Swapping side chains on a minibinder for a Roadblock/LC7 protein

The starting design was an 89-residue minibinder that laid its fourth and fifth helices against a helical stretch and a loop of its target, a Roadblock/LC7 domain-containing protein from unclassified Nitrososphaerota. Every structure and effect described here was computed, and none was confirmed by experiment.

Target: MLEVPKNIEPGFFCDKSILEHGIEFIGLINKRGRMEGAIFNNDINLTGERKEMYMMELRLQSSMQSDFDSELGPVSYNVTERGKSKFVSILNFPYIVLAIMKKSKDHIAVIGKIKTALRNFQNFNQESTVQKSGQV

Starting binder: SAFEKVVELAFKKNLSPEDHKDLLEEIQKISKEELKEVLRLLIENSPPDQRDLYEQGLRIAKKTKDPKTLKQLKKLAAMLVIDFSKNNN

Predicted starting complex, target first:
Amino acid sequence: MLEVPKNIEPGFFCDKSILEHGIEFIGLINKRGRMEGAIFNNDINLTGERKEMYMMELRLQSSMQSDFDSELGPVSYNVTERGKSKFVSILNFPYIVLAIMKKSKDHIAVIGKIKTALRNFQNFNQESTVQKSGQV
Amino acid sequence: SAFEKVVELAFKKNLSPEDHKDLLEEIQKISKEELKEVLRLLIENSPPDQRDLYEQGLRIAKKTKDPKTLKQLKKLAAMLVIDFSKNNN
């Protein structure tokens, strides 16, 4: 609950091996509707203002869904199947993790890998002062 | 006017399902300049820490010239109005 990553982009995405689980794109969207960082083999097929509008839409969707949390419990994730791919948004307040994968991939298994990576990142990132500078 | 209706709904407490329908319909009727003014009103009437999405919307509204993108932005702006009403009314 009090664990909010400060600089998710460098810490969370240092290990591109997450992409080996069939993830074509993974990125973090903050509470302001902005993408703080992403790694990918194939970038999301949206540019400029269209990309910004899409990220705003995901944040607003999450906000609207939370209206029913007291009755139905919080949303864990959303899956949207599109023509060639699945778009998964994992709700991990204050962030939304957007992951894009081929339709053939098991999104349940992929979501599990992402959640494990998030937990490892949060535990690892508690030392915010020296981690990156020790790389020399 | 459509602009006046959108503004009225932005400041109305507890939007009904009918209000949602009215908002989605009316916001498509307003001009680009009126859309920018709606977004400015949301910004001016929000605490600083709640303005980022509204400011993003305004920035996009100022830049976009494509009618298809503008139509989609107006739809998104309706969601911003709903968000504003929920947070500030």
């Amino acid at each position: 609950m009090l664990e909010v990553p400060k600089n998710i982009e460098p810490g969370f995405f240092c290990d591109k091996s997450i992409l080996e689980h069939g993830i074509e794109f993974i990125g973090l969207i903050n509470k302001r509707g902005r993408m703080e960082g992403a790694i990918f083999n194939n970038d999301i097929n949206l540019t400029g203002e269209r990309k910004e509008m899409y990220m705003m839409e995901l944040r607003l969707q999450s906000s609207m869904q939370s209206d029913f949390d007291s009755e139905l419990g919080p949303v864990s994730y959303n899956v949207t199947e599109r023509g060639k791919s699945k778009f998964v948004s994992i709700l991990n307040f204050p962030y939304i993790v957007l992951a894009i994968m081929k339709k053939s991939k098991d999104h349940i298994a992929v979501i599990g890998k992402i959640k494990t990576a998030l937990r490892n990142f949060q535990n690892f990132n508690q030392e915010s002062t020296v981690q990156k500078s020790g790389q020399v | 006017s459509a602009f006046e209706k959108v503004v009225e709904l932005a400041f109305k407490k507890n939007l009904s399902p009918e209000d949602h329908k009215d908002l989605l319909e009316e916001i498509q009727k307003i001009s680009k300049e009126e859309l920018k003014e709606v977004l400015r009103l949301l910004i001016e009437n929000s605490p600083p820490d709640q303005r980022d999405l509204y400011e993003q919307g305004l920035r996009i509204a100022k830049k976009t010239k494509d009618p298809k993108t503008l139509k989609q932005l107006k739809k998104l702006a309706a969601m911003l109005v709903i968000d504003f009403s929920k947070n500030n009314n």

The middle of the site was greasy, with target M53, M56 and L60 meeting binder L53, I60, L76, M79 and L80. Around it lay charged target residues, including R32, E49, R50 and D67. Each step changed the best design so far, called the reference.

The first step combined R59K and K86R. Binder R59 sat near the like charge of target R34, while K86 hydrogen-bonded to target S63 and formed a salt bridge with D67. The predicted grip neither tightened nor loosened. Binder R86 kept the bridge and traded the hydrogen bonds for packing on target M64, and K59 still faced R34. Both swaps preserved charge, which probably explained the tie.

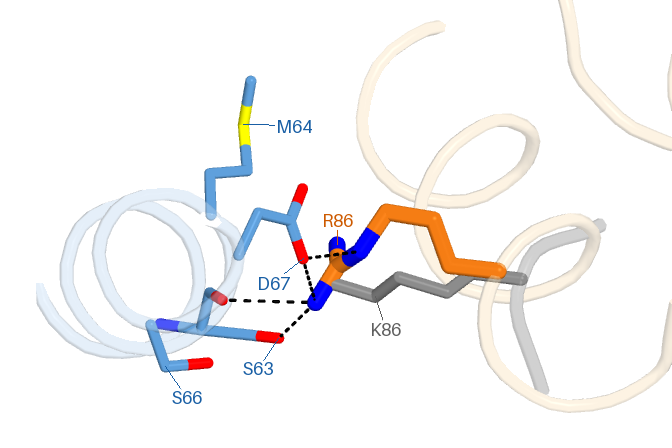
K86R beside target S63, M64, S66 and D67, with the old side chain gray, the new one orange and target residues blue. Only one of the repeated predictions is pictured each time, with dashes for its possible hydrogen bonds; the discussion ignores those that don't recur across predictions.

Next came R59M and L73V, replacing that same binder arginine and a leucine that grazed target M53. The bottom line was poorer predicted binding. The variant could not be placed reliably, so no contacts explained the loss. Removing a repulsion might have helped, but any benefit was hidden in the pair.

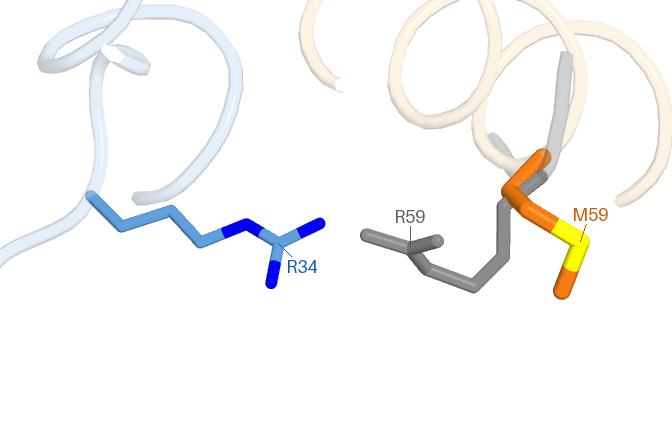
R59M with target R34.

T64S and L80P followed. Binder T64, in a loop, hydrogen-bonded to target E49, and L80 rested on target M56 and L60. The modelled complex bound far less tightly than the reference, with no dependable arrangement. Proline was the likelier culprit, since it cannot donate the backbone hydrogen bond a helix needs, though it was not tested alone.

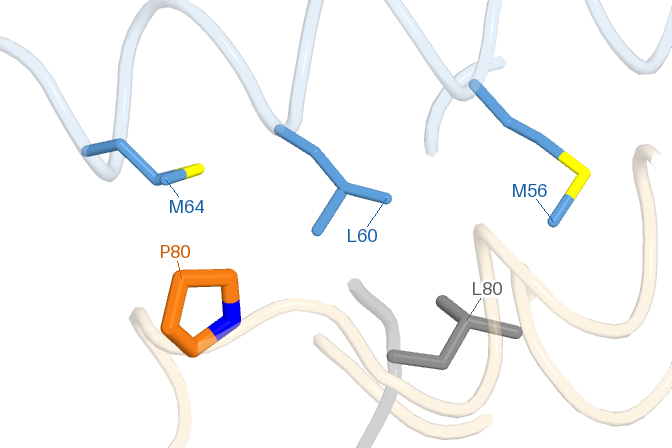
L80P near target M56, L60 and M64, with the variant laid onto the earlier design's pose.

Another step paired D52E with L80N. Binder D52 packed against target R32 and formed a salt bridge with it, while L80 lay on the greasy middle. The call for predicted binding was down, and the docking was uncertain. A longer acid may have fitted the bridge badly, or asparagine may have been too polar for its surroundings.

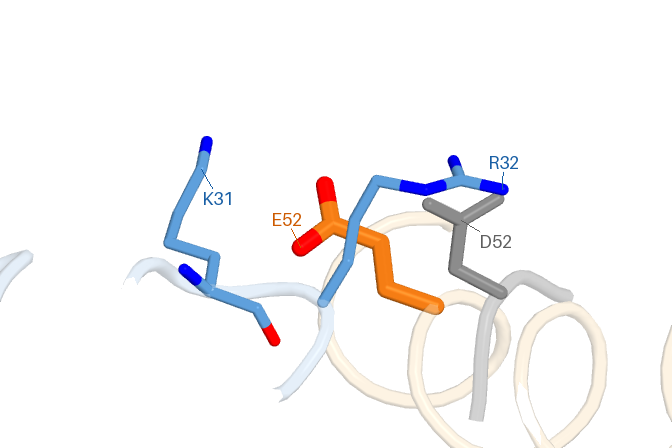
D52E with target K31 and R32.

The same binder positions, facing target R32 and the M56 and L60 patch, then took D52N and L80F. What followed was a predicted impairment, again without a trustworthy structure. Asparagine gave up the charge and phenylalanine added bulk, and either could have been responsible.

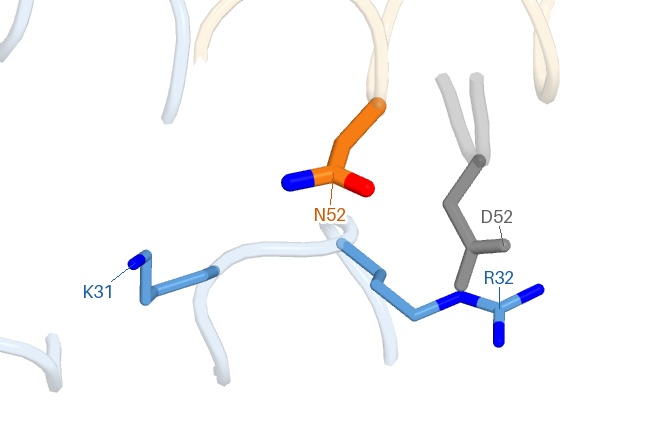
D52N with target K31 and R32.

T64V and T69D replaced two binder threonines that touched target E49, the first by a hydrogen bond and the second by packing. The predicted grip tightened, and this variant became the reference. Binder V64 only brushed E49, but D69 packed on target R50 and M53 and formed a salt bridge with R50. Elsewhere, binder K63 gained a bridge to target E52. The new charge pairs were a plausible cause, although neither swap could be credited separately.

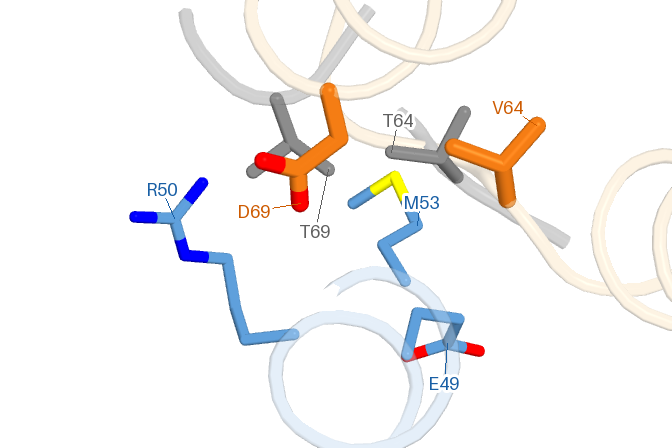
T69D and T64V with target E49, R50 and M53.

L73F changed a binder leucine that now rested on target M53. The bottom line was that predicted binding was unaffected, so the reference stayed. Phenylalanine touched the same methionine, while binder D69 lost its contact with it. The ring apparently fitted without adding anything useful.

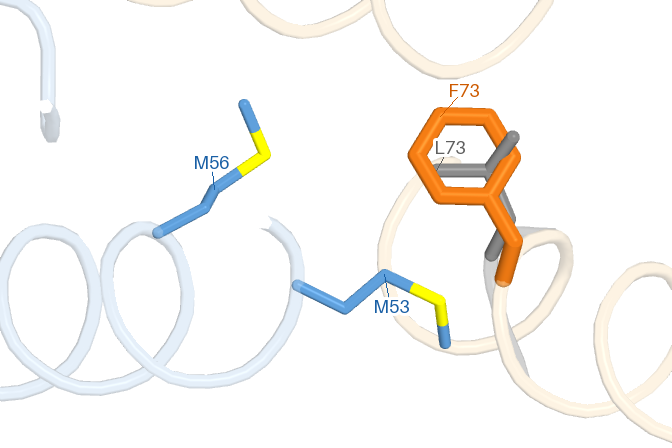
L73F with target M53 and M56.

K86R was then tried alone, on a binder lysine that bridged to target D67. The modelled complex bound about as tightly as the reference. Arginine made the same bridge, suggesting that either positive side chain would serve.

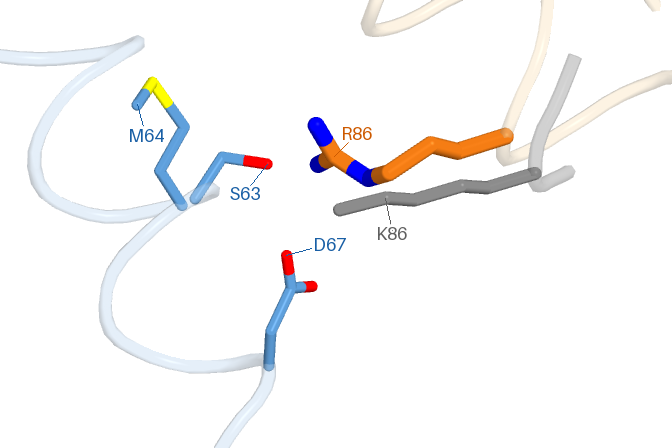
K86R with target S63, M64 and D67.

G57M put a side chain on a binder glycine that barely reached target M56. The call for predicted binding was flat. The methionine packed on target M56, but binder L53, I60 and L80 each lost a greasy contact as others formed. It seemed to redistribute the packing without improving it.

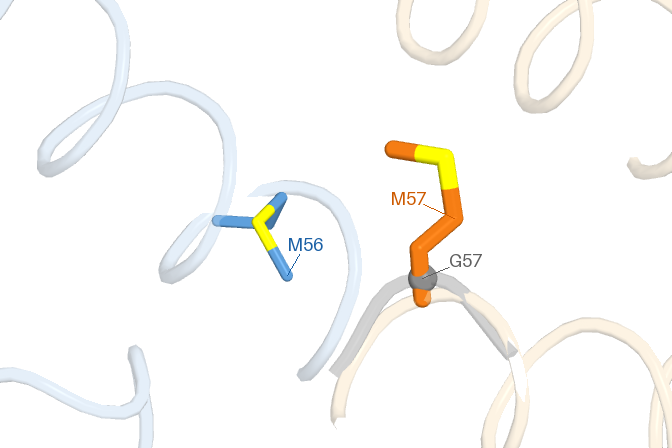
G57M with target M56.

L53A and Q72S came together. Binder L53 lay against target R59 and L60, and Q72 against target M53. A large predicted impairment followed, and the variant had no reliable placement. Both swaps shortened side chains that touched the target, so lost packing was a reasonable guess, with the blame undivided.

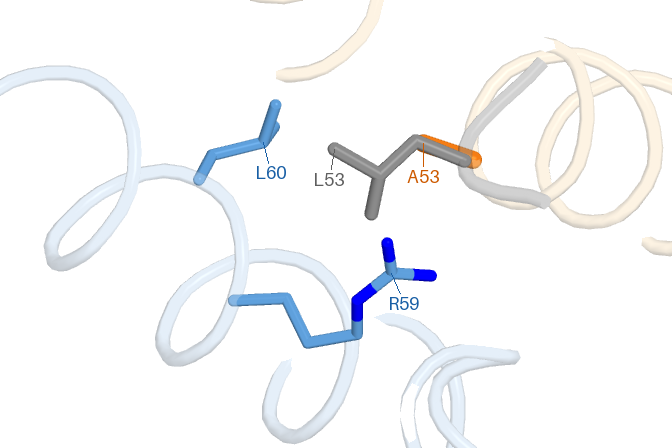
L53A with target R59 and L60.

G57I returned to the binder glycine at the edge of target M56. The predicted grip loosened, leaving no contacts that could be trusted. Since methionine had been tolerated, shape seemed to matter more than size: isoleucine branches next to the backbone and cannot bend out of the way as easily.

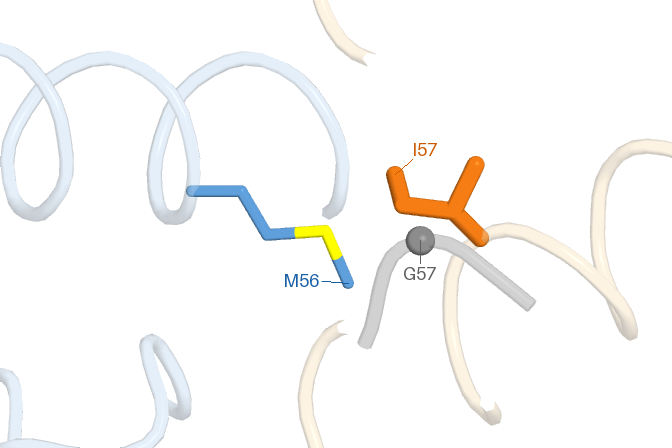
G57I with target M56.

Q56T shortened a binder glutamine that packed on target M56. The bottom line was no real change in predicted binding. Threonine hydrogen-bonded to the backbone of target R32 instead, and binder L80 slipped off target M56. The gains and losses may have cancelled.

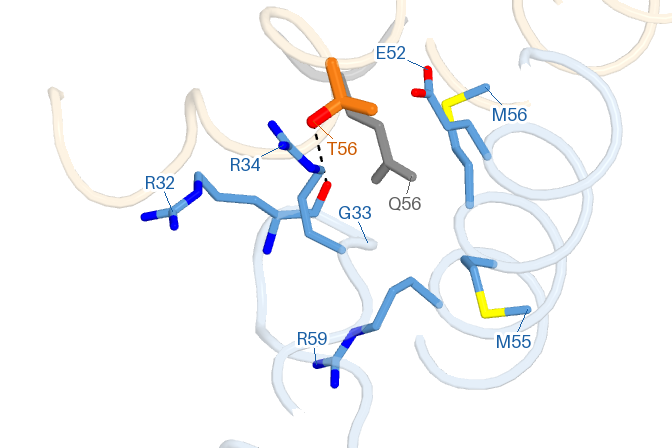
Q56T among target R32, G33, R34, E52, M55, M56 and R59.

R59T removed the binder arginine that sat near target R34 and by now also bridged to target E52. The modelled complex bound about as tightly as the reference. Threonine made no lasting contact, so an attraction and a repulsion went together, perhaps offsetting each other.

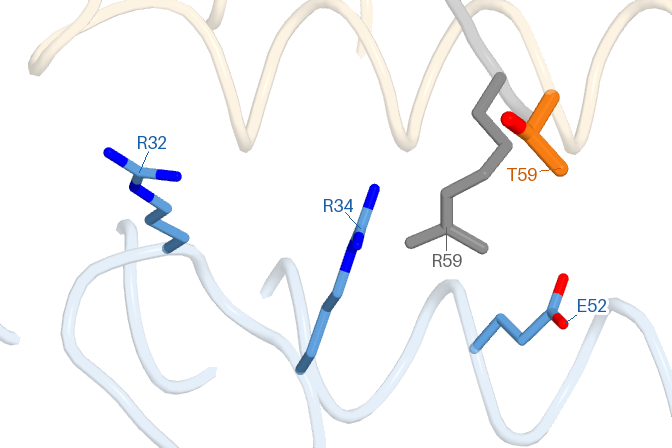
R59T with target R32, R34 and E52.

Q72H and L76Q changed neighbors on the binder's fifth helix. Q72 packed on target M53, and L76 on target M53, M56 and E57. The call for predicted binding was up, making this the new reference. Binder H72 kept the M53 contact and hydrogen-bonded to target E57. Q76 also bonded to E57, and to the backbone of target M53, while packing on M56 and L60. The pair probably suited this border between greasy and charged surface by satisfying polar groups while preserving packing, though their shares were unknown.

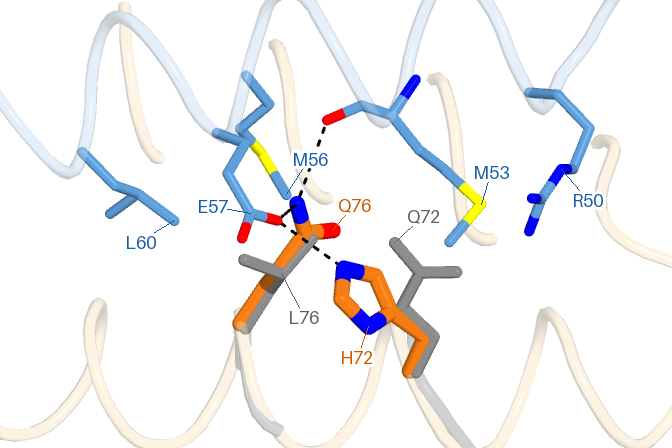
L76Q and Q72H with target R50, M53, M56, E57 and L60.

Q56W replaced the binder glutamine, which at this point lay against target G33 and M56 and hydrogen-bonded to target R59. What followed was a predicted enhancement, and the swap was kept in the reference. Tryptophan gave up that hydrogen bond but spread across target R32, G33, M55, M56 and R59, while binder D52 gained a salt bridge to target K31. The broad ring likely filled space between the target's loop and helix that glutamine and threonine could not.

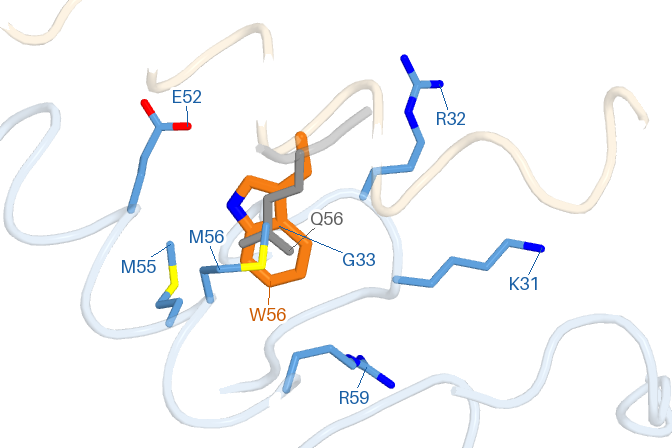
Q56W among target K31, R32, G33, E52, M55, M56 and R59.

L35V altered a leucine in the binder's third helix that had no regular contact with the target. The predicted grip neither tightened nor loosened. Valine did not engage the target either, which probably explained the indifference.

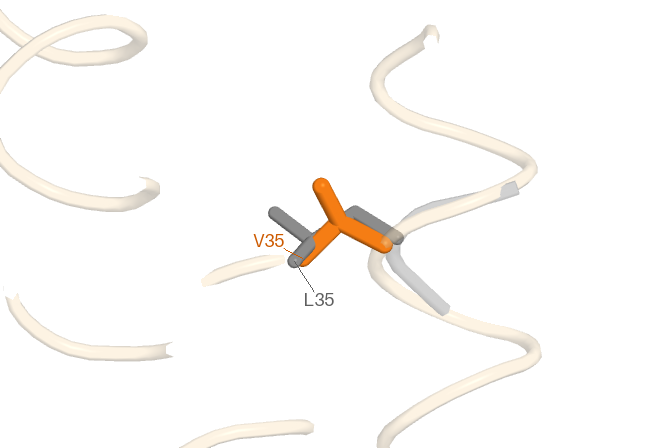
L35V, with no target residue close enough to be drawn.

The best design overall carried Q56W, T64V, T69D, Q72H and L76Q. Its predicted binding was far better than that of the start, and its interface was modelled with confidence.

Final binder: SAFEKVVELAFKKNLSPEDHKDLLEEIQKISKEELKEVLRLLIENSPPDQRDLYEWGLRIAKKVKDPKDLKHLKKQAAMLVIDFSKNNN

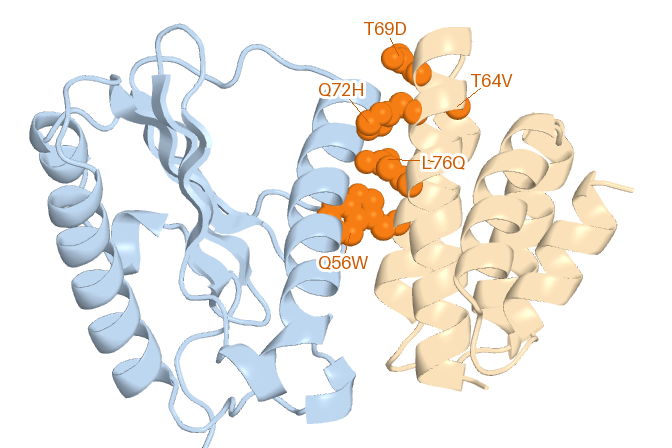
The whole final complex, with the target pale blue, the binder pale orange and the side chains that differ from the start as orange spheres.

For this target, the predictions favored greasy cover over target M53, M56 and L60, supplied by binder L53, I60 and M79, plus a large aromatic at binder position 56 reaching toward the target's loop. That tryptophan was the only gain traced to a single swap. Beside the greasy patch, they favored side chains that both pack and hydrogen-bond to target E57, as binder H72 and Q76 did together. The rim was matched by opposite charges: binder acids at 52 and 69 for target K31 and R50, and binder bases at 63 and 86 for target E52 and D67.

Binder positions 35 and 59 appeared to offer little, and extra bulk at 73 bought nothing. The predictions argued against isoleucine at binder position 57 and, on the weaker evidence of paired swaps, against proline in the fifth helix, shrinking binder residues 53 and 72, changing D52 and L80 together, or combining R59M with L73V.